Designing a minibinder for a ribonuclease P protein

The target is the protein component of ribonuclease P from an Omnitrophica bacterium.

Target sequence: MTKGSFTRKEHLKKNSLIRAVFDKGTPLKAKFITVYILKRKTDTQPNRVAFIIRKRLCDKRAVLRNRFRRVLREAYRRRKHLLSGGHDLIILGATIKKDTKSPVIERELRDVFKKYCKK

The starting binder, 71 residues long: NELLDLLYSFEKSKNPQGFFNFAKYIYDNNDDDDDDKTIIKIIKYMRSVVKKNGYSDKVQRAADEALREAQ

Structure prediction before any mutation:
């Protein structure tokens, strides 16, 4: 099992921090997701991530939005090792569809993280 | 309160596009229908500020997109 853990310390929850990622983060767009990545200064603590699904993509249904969120979270768990610590991230399911599965998103995250690290 | 203060800090932001991305995020993560109406009102207000004060086309498109997506 190559799946990584995902702990409370890895959740980006504070609204001021999320605002900062939108204000100052590097946007990296893929087919189904957009990832915003902000490197924290002088900090190597675990990365923190927020998973965002547009209500419009799920007809404002909370159950469908939570299912999409879980797809993003699963993909992140498997690829988070590609990004060193000290980052705040937003992973936005900008055009995710009902049939989009975690392995598709996992491949997009791999490509995004490799692109971000190569700059 | 804290959320509203953060949203109303638009004039202090040097990245207005970040404000509208954040406003969309708040709307997307809100489960209370009454709070949705308040968030939409704030987005509408800030869109009018952007139009009135001649912000760049990029910012105006971000404002229009945020309102469209919150409906």
């Amino acid at each position: 099992m190559t799946k990584g853990s995902f702990t409370r310390k890895e959740h980006l929850k504070k609204n001021s921090l999320i605002r900062a990622v939108f204000d100052k983060g590097t946007p990296l767009k893929a087919k189904f997701i957009t990832v915003y990545i902000l490197k924290r200064k002088t900090d190597t603590q675990p990365n923190r991530v927020a998973f965002i699904i547009r209500k419009r993509l799920c007809d404002k249904r909370a159950v469908l939005r939570n299912r999409f969120r879980r797809v993003l979270r699963e993909a992140y768990r498997r690829r988070k090792h590609l990004l060193s610590g000290g980052h705040d991230l937003i992973i936005l399911g900008a055009t995710i569809k009902k049939d989009t599965k975690s392995p598709v998103i996992e491949r997009e995250l791999r490509d995004v993280f490799k692109k971000y690290c190569k700059k | 309160n804290e959320l509203l203060d953060l949203l109303y800090s638009f004039e202090k932001s040097k990245n207005p596009q970040g404000f509208f991305n954040f406003a969309k995020y708040i709307y997307d993560n809100n489960d209370d229908d009454d709070d949705d109406k308040t968030i939409i009102k704030i987005i509408k207000y800030m869109r009018s500020v952007v139009k009135k004060n001649g912000y760049s086309d990029k910012v105006q498109r971000a404002a229009d997109e945020a309102l469209r997506e919150a409906q």

The site includes the target's helical I18, R19, F22, K55 and R56, with I52 on a strand and R54 in a loop. All structures and changes in binding described here are predictions, not measurements. Each variant is made from, and compared with, the best design so far, the incumbent. Residues belong to the binder unless marked as the target's.

1. Q: What does I26L do in helix 2? A: It leaves predicted binding about the same. Either side chain only grazes target N15, so this modest reshaping has little to act on. I26 stays.

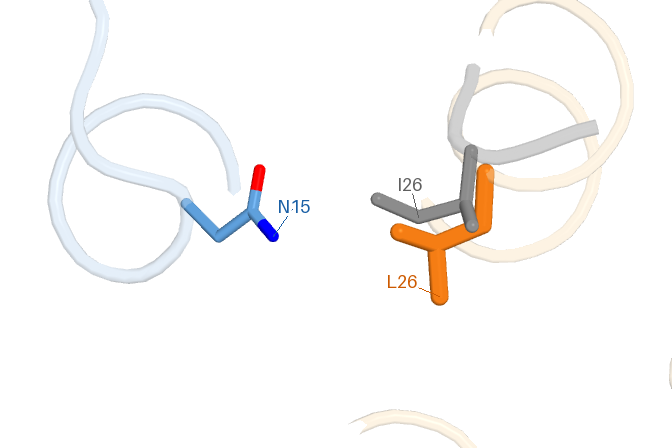
I26L beside target N15, with the old side chain gray, the new one orange and target residues blue, as in all close-ups. Throughout, dashed lines are the polar contacts of just the one model drawn; a bond that most other predictions lack is treated as absent in the text.

2. Q: How does K24L, also in helix 2, fare? A: It is expected to enhance affinity greatly. Lysine lies against target R54, bringing two positive charges together. Leucine keeps the packing without the charge, which probably relieves repulsion. This variant becomes the incumbent.

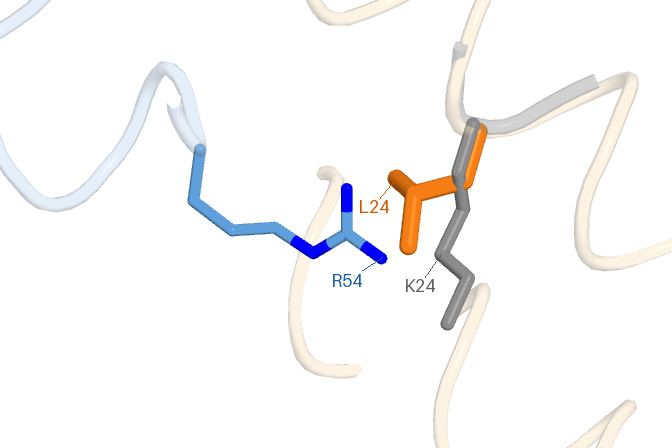
K24L with target R54.

3. Q: What comes of Q17E+F22Y in helix 2? A: The pair is computed to be neutral. Neither residue at 17 holds a target contact, and tyrosine covers target N15, I18, R19 and F22 just as phenylalanine does. The incumbent stands.

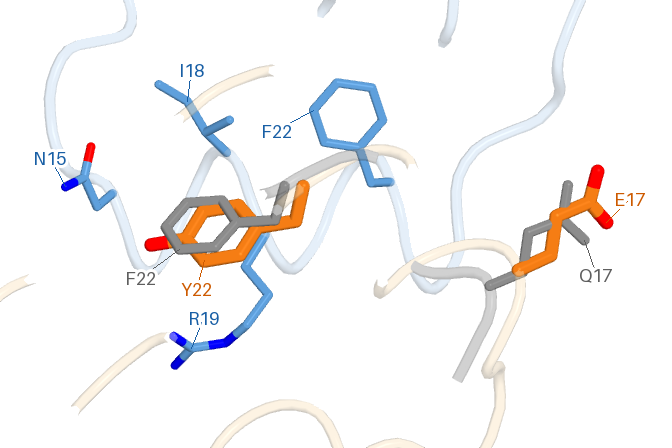
Q17E+F22Y with target N15, I18, R19 and F22.

4. Q: And G18F+L24Y, in the same helix? A: This is a far poorer predicted binder and is dropped. In the incumbent, G18 skims target R19, F22 and D23, while L24 meets target R54. Crowding by either ring is plausible, but the variant has no reliable modelled placement to examine.

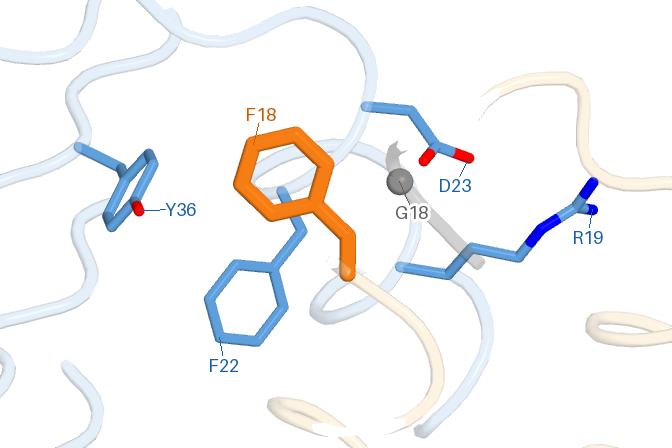
G18F with target R19, F22, D23 and Y36.

5. Q: What is the effect of S9A+Y25L+E69L, in helices 1, 2 and 4? A: It is computed to be unfavorable. Alanine loses the hydrogen bond to target R19, and L69 loses the salt bridge to target R56. L25 gives up target I18 while reaching target I90 and L92. The new packing may not repay the lost polar contacts. None is kept.

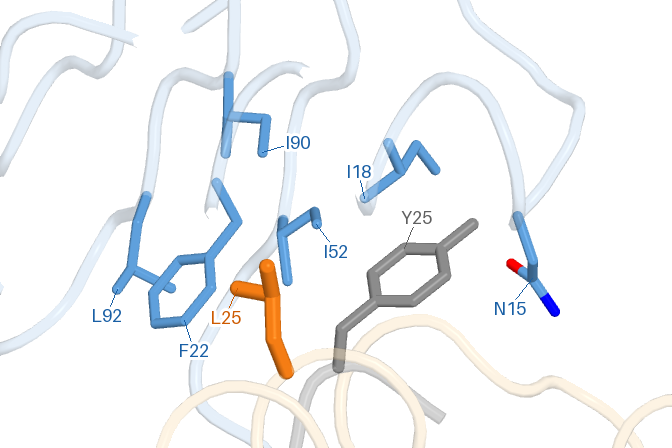
Y25L with target N15, I18, F22, I52, I90 and L92.

6. Q: How does Y27N in helix 2 compare? A: It is expected to reduce affinity. The backbone hydrogen bond to target K55 survives, but asparagine loses the ring's packing on that lysine, the likely cost. Y27 remains.

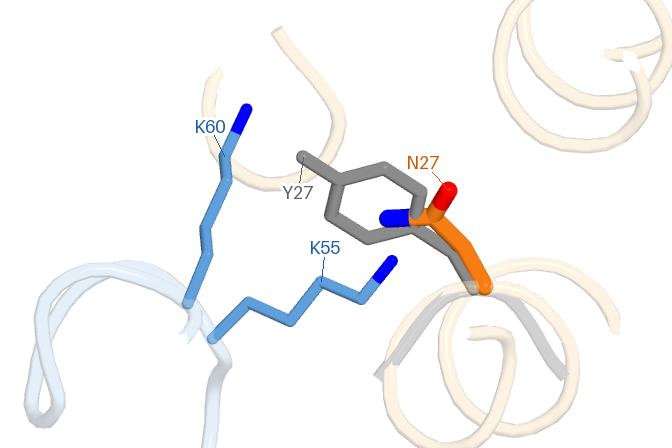
Y27N with target K55 and K60.

7. Q: What about S9Q+I26V, in helices 1 and 2? A: The result is a poorer predicted binder, and is set aside. Glutamine fails to reproduce serine's hydrogen bond to target R19, and valine loses the faint touch on target N15. Either could contribute.

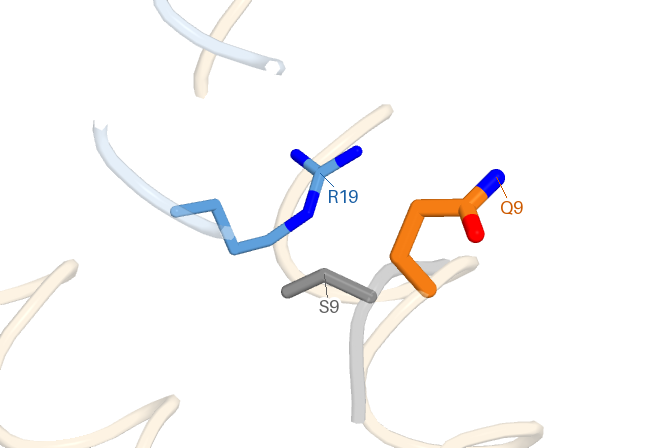
S9Q with target R19.

8. Q: What follows from D5K+F19L+T38K, in helices 1, 2 and 3? A: They are computed to be favorable and form the new incumbent. L19 rests on target R19, which phenylalanine only brushed. K5 comes just within reach of that arginine, and position 38 stays off the target. A snugger fit at 19 may help, but no replacement is tested alone.

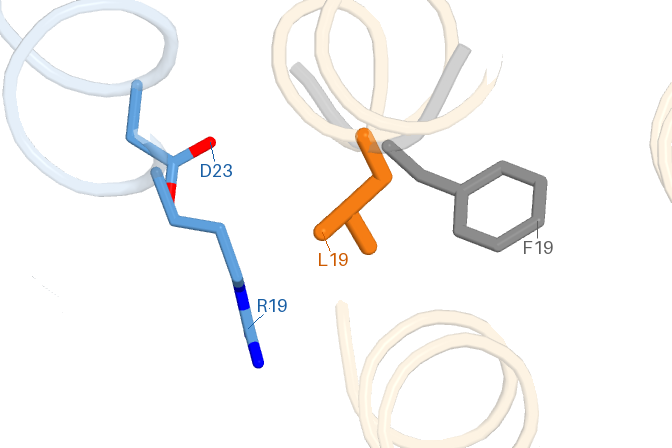
F19L with target R19 and D23.

9. Q: How do F22K+E69R, in helices 2 and 4, perform? A: They are expected to reduce affinity sharply and are discarded. No dependable complex emerges. The pair removes the ring lying on target N15, I18, R19 and F22 and the acid paired with target R56, so positive charge near these arginines is a reasonable suspect.

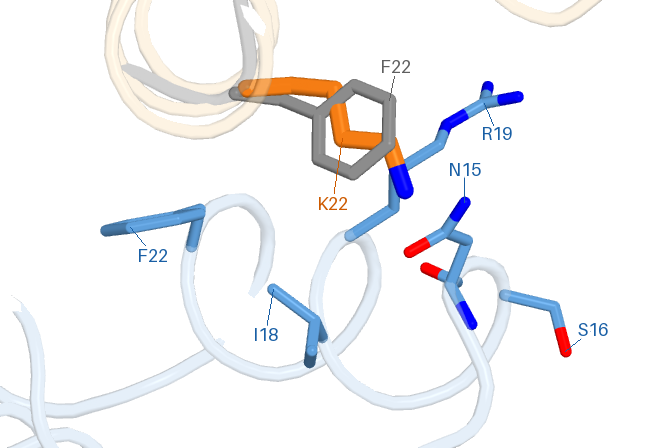
F22K, with the variant laid onto the earlier design's pose, beside target N15, S16, I18, R19 and F22.

10. Q: What does G18I+D36E do, in helices 2 and 3? A: It gives a much poorer predicted binder, so the incumbent holds. E36 keeps aspartate's salt bridge to target K55 and adds one to target K60. I18 presses on target F22 and D23, which glycine merely skims, and binder F22 loses contact with target F22. The branched side chain may wedge the surfaces apart.

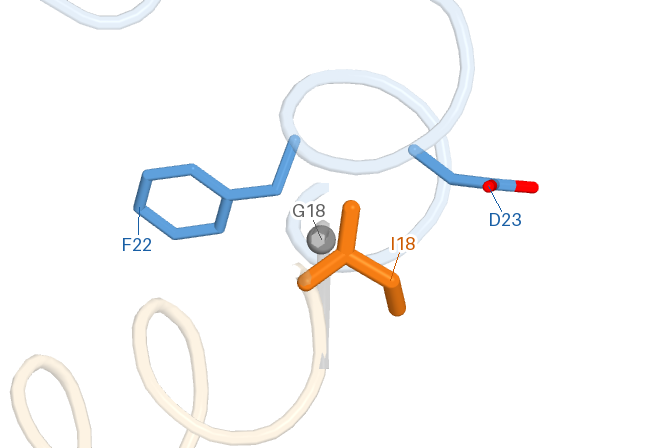
G18I with target F22 and D23.

11. Q: And D33W+E69D, in helices 3 and 4? A: This pair is computed to be strongly unfavorable and is not retained. Tryptophan reaches target K55 and K60 from a previously idle position. The shorter D69 stops packing on target R56 but forms salt bridges with it and target R54. These contacts do not explain so large a loss.

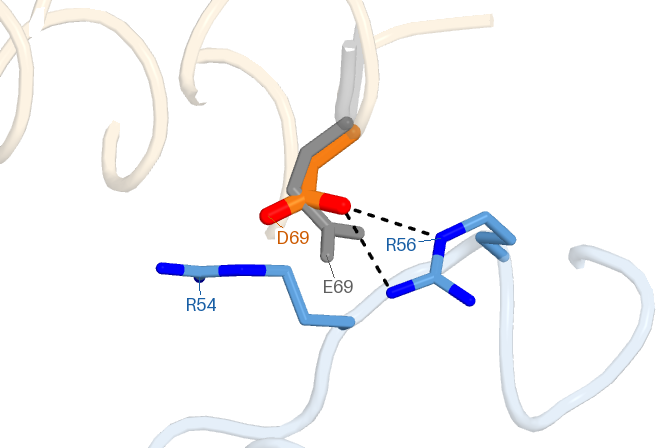
E69D with target R54 and R56.

12. Q: What happens with D28N+N30S+E69K, in helix 2, the following loop and helix 4? A: The variant is a far poorer predicted binder and goes no further. N28 and S30 preserve the hydrogen bonds to target K55, but the salt bridges from 28 to target R54 and from 69 to target R56 vanish. Losing acids against this basic patch is the likely cause.

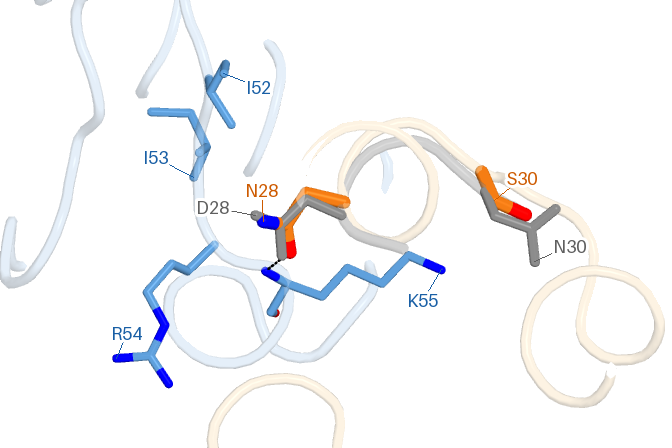
D28N+N30S with target I52, I53, R54 and K55.

13. Q: How does G18A+F22Y fare in helix 2? A: Predicted affinity is essentially unchanged. Alanine fits against target F22 and D23, while the ring at 22 lets go of target I18 but keeps its other partners. A methyl group at 18 seems tolerable here. The incumbent stays.

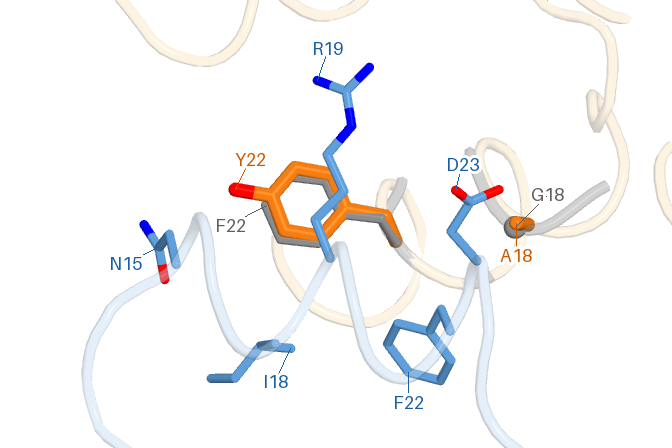
G18A+F22Y with target N15, I18, R19, F22 and D23.

14. Q: What does Q17E+F22Y do on the present incumbent? A: It is expected to enhance affinity and is carried forward. Y22 no longer packs on target N15 but hydrogen bonds to target R19, while E17 remains out of contact. Elsewhere, E2 pairs with target R19, S13 bonds to target D23, and Y27 leaves target K55. The same pair is neutral in variant 3, so its value appears to depend on the replacements from variant 8.

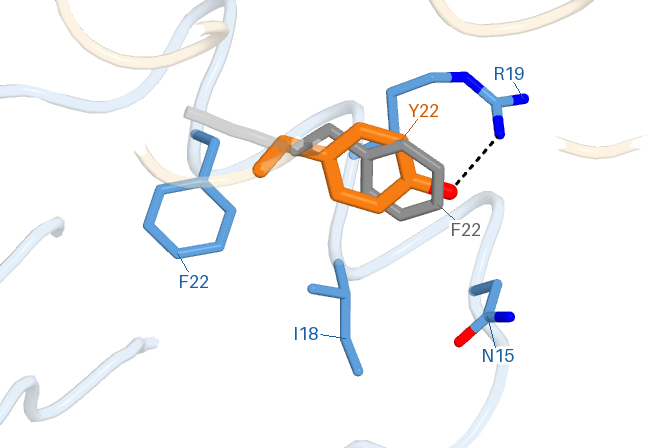
F22Y with target N15, I18, R19 and F22.

15. Q: What is the effect of A63G in helix 4? A: It is computed to be neither favorable nor unfavorable. Neither residue engages the target, and any loosening of the helix by glycine goes unnoticed. A63 stays.

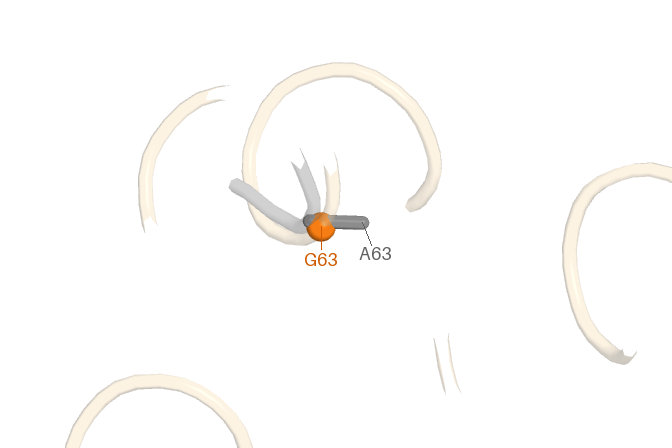
A63G, with no target residue close enough to draw.

16. Q: What comes of E11P+I26L, in helices 1 and 2? A: This is a better predicted binder and takes over as incumbent. Position 11 stays clear of the target, and L26 gains only a light touch on target N15. Binder N15 now bonds to the backbone of target F22, and Y22 to that of target N15, while S9 and Y22 lose their hydrogen bonds to target R19. The benefit may be an indirect shift in fit; I26L alone is neutral in variant 1, on a different background.

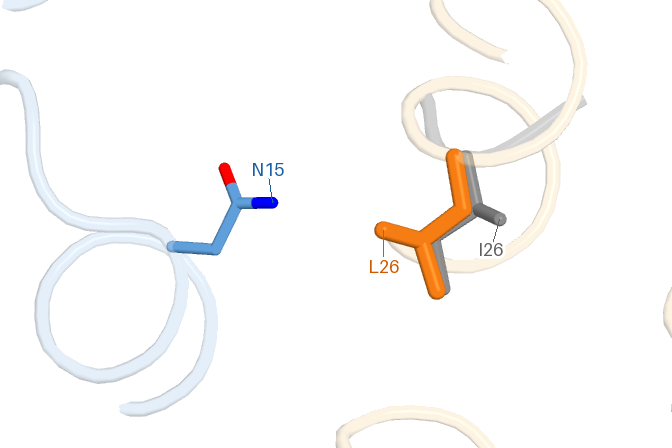
I26L with target N15.

17. Q: How does G18A+L19M+L24T compare, all in helix 2? A: It is expected to reduce affinity and is not adopted. A18 again sits against target F22 and D23, and threonine still meets target R54. Methionine loses leucine's contact, by now with target D23, and S13's bond to that aspartate also goes. Since alanine is tolerated in variant 13, positions 19 and 24 are likelier culprits.

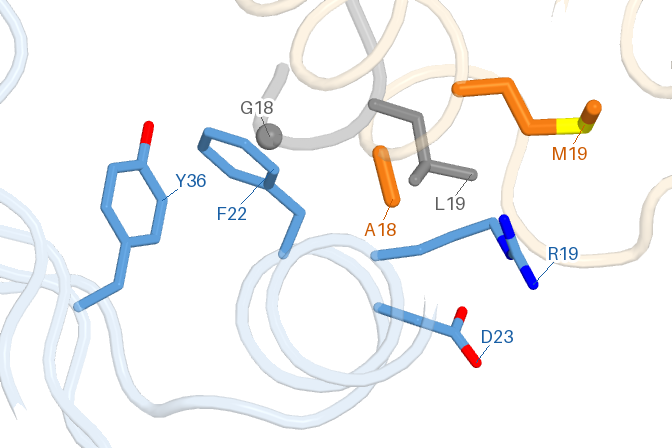
G18A+L19M with target R19, F22, D23 and Y36.

18. Q: And N15R+L24Y, in the first loop and helix 2? A: They are computed to be highly unfavorable, leaving the incumbent in place. Arginine loses asparagine's hydrogen bonds to the backbone of target F22 and G25, and its packing on target D23. E2 and K5 also detach from target R19. Y24 still meets target R54, so the lost loop anchor may matter most, though L24Y also appears in variant 4.

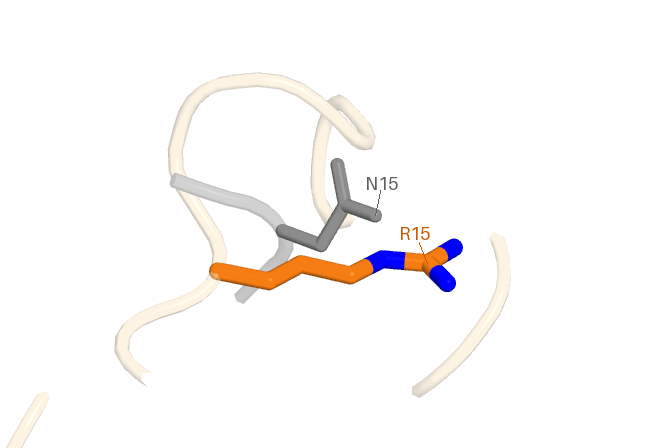
N15R, with the old binder laid onto the new pose and no target residue close enough to draw.

19. Q: What does Y22F+L24F+L26Y do in helix 2? A: It yields a poorer predicted binder and is not kept. Without its hydroxyl, residue 22 keeps its packing but cannot bond to the backbone of target N15. F24 lies on target R54 as leucine does, E69 loses its packing there, and position 26 still only grazes target N15. The missing bond may contribute, but the effects cannot be separated.

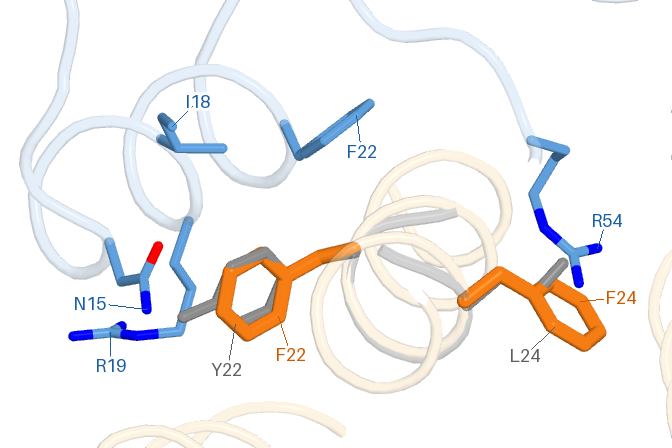
Y22F+L24F with target N15, I18, R19, F22 and R54.

The best design is variant 16, carrying D5K+E11P+Q17E+F19L+F22Y+K24L+I26L+T38K. It is a far better predicted binder than the start, with a confidently modelled interface.

Final sequence: NELLKLLYSFPKSKNPEGLFNYALYLYDNNDDDDDDKKIIKIIKYMRSVVKKNGYSDKVQRAADEALREAQ

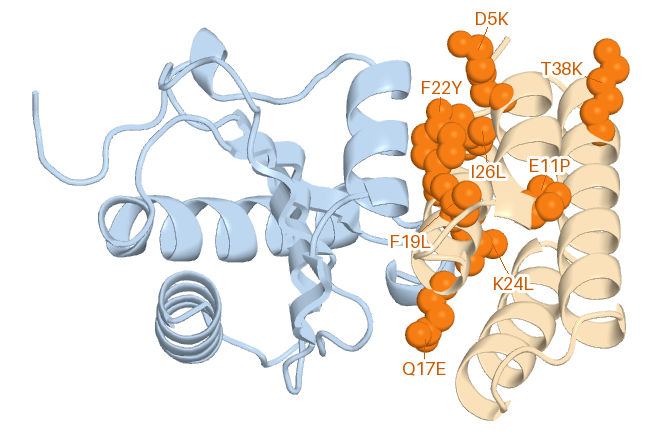
The final complex, with the target pale blue, the binder pale orange and side chains that differ from the start as orange spheres.

What does this target want from a binder? The predictions favor an interface centered on helix 2, with aromatic residues at 22 and 25 covering target I18, F22 and I52; tyrosine at 22 also offers a hydrogen bond. The clearest single lesson is uncharged leucine in place of lysine at 24, against target R54. They also favor the acids D28 and E69 facing target R54 and R56, and keeping Y27, although its contact with target K55 fades. Around target D23, they favor asparagine at 15, leucine at 19 and glycine, or at most alanine, at 18.

Avoid positive charge at 22, 24 and 69, loss of the acid at 28, bulk at 18 and rings at 24, remembering that most of these warnings rest on combined replacements. Added contacts alone do not ensure better predicted binding, and a neutral replacement can merit another try once the background changes.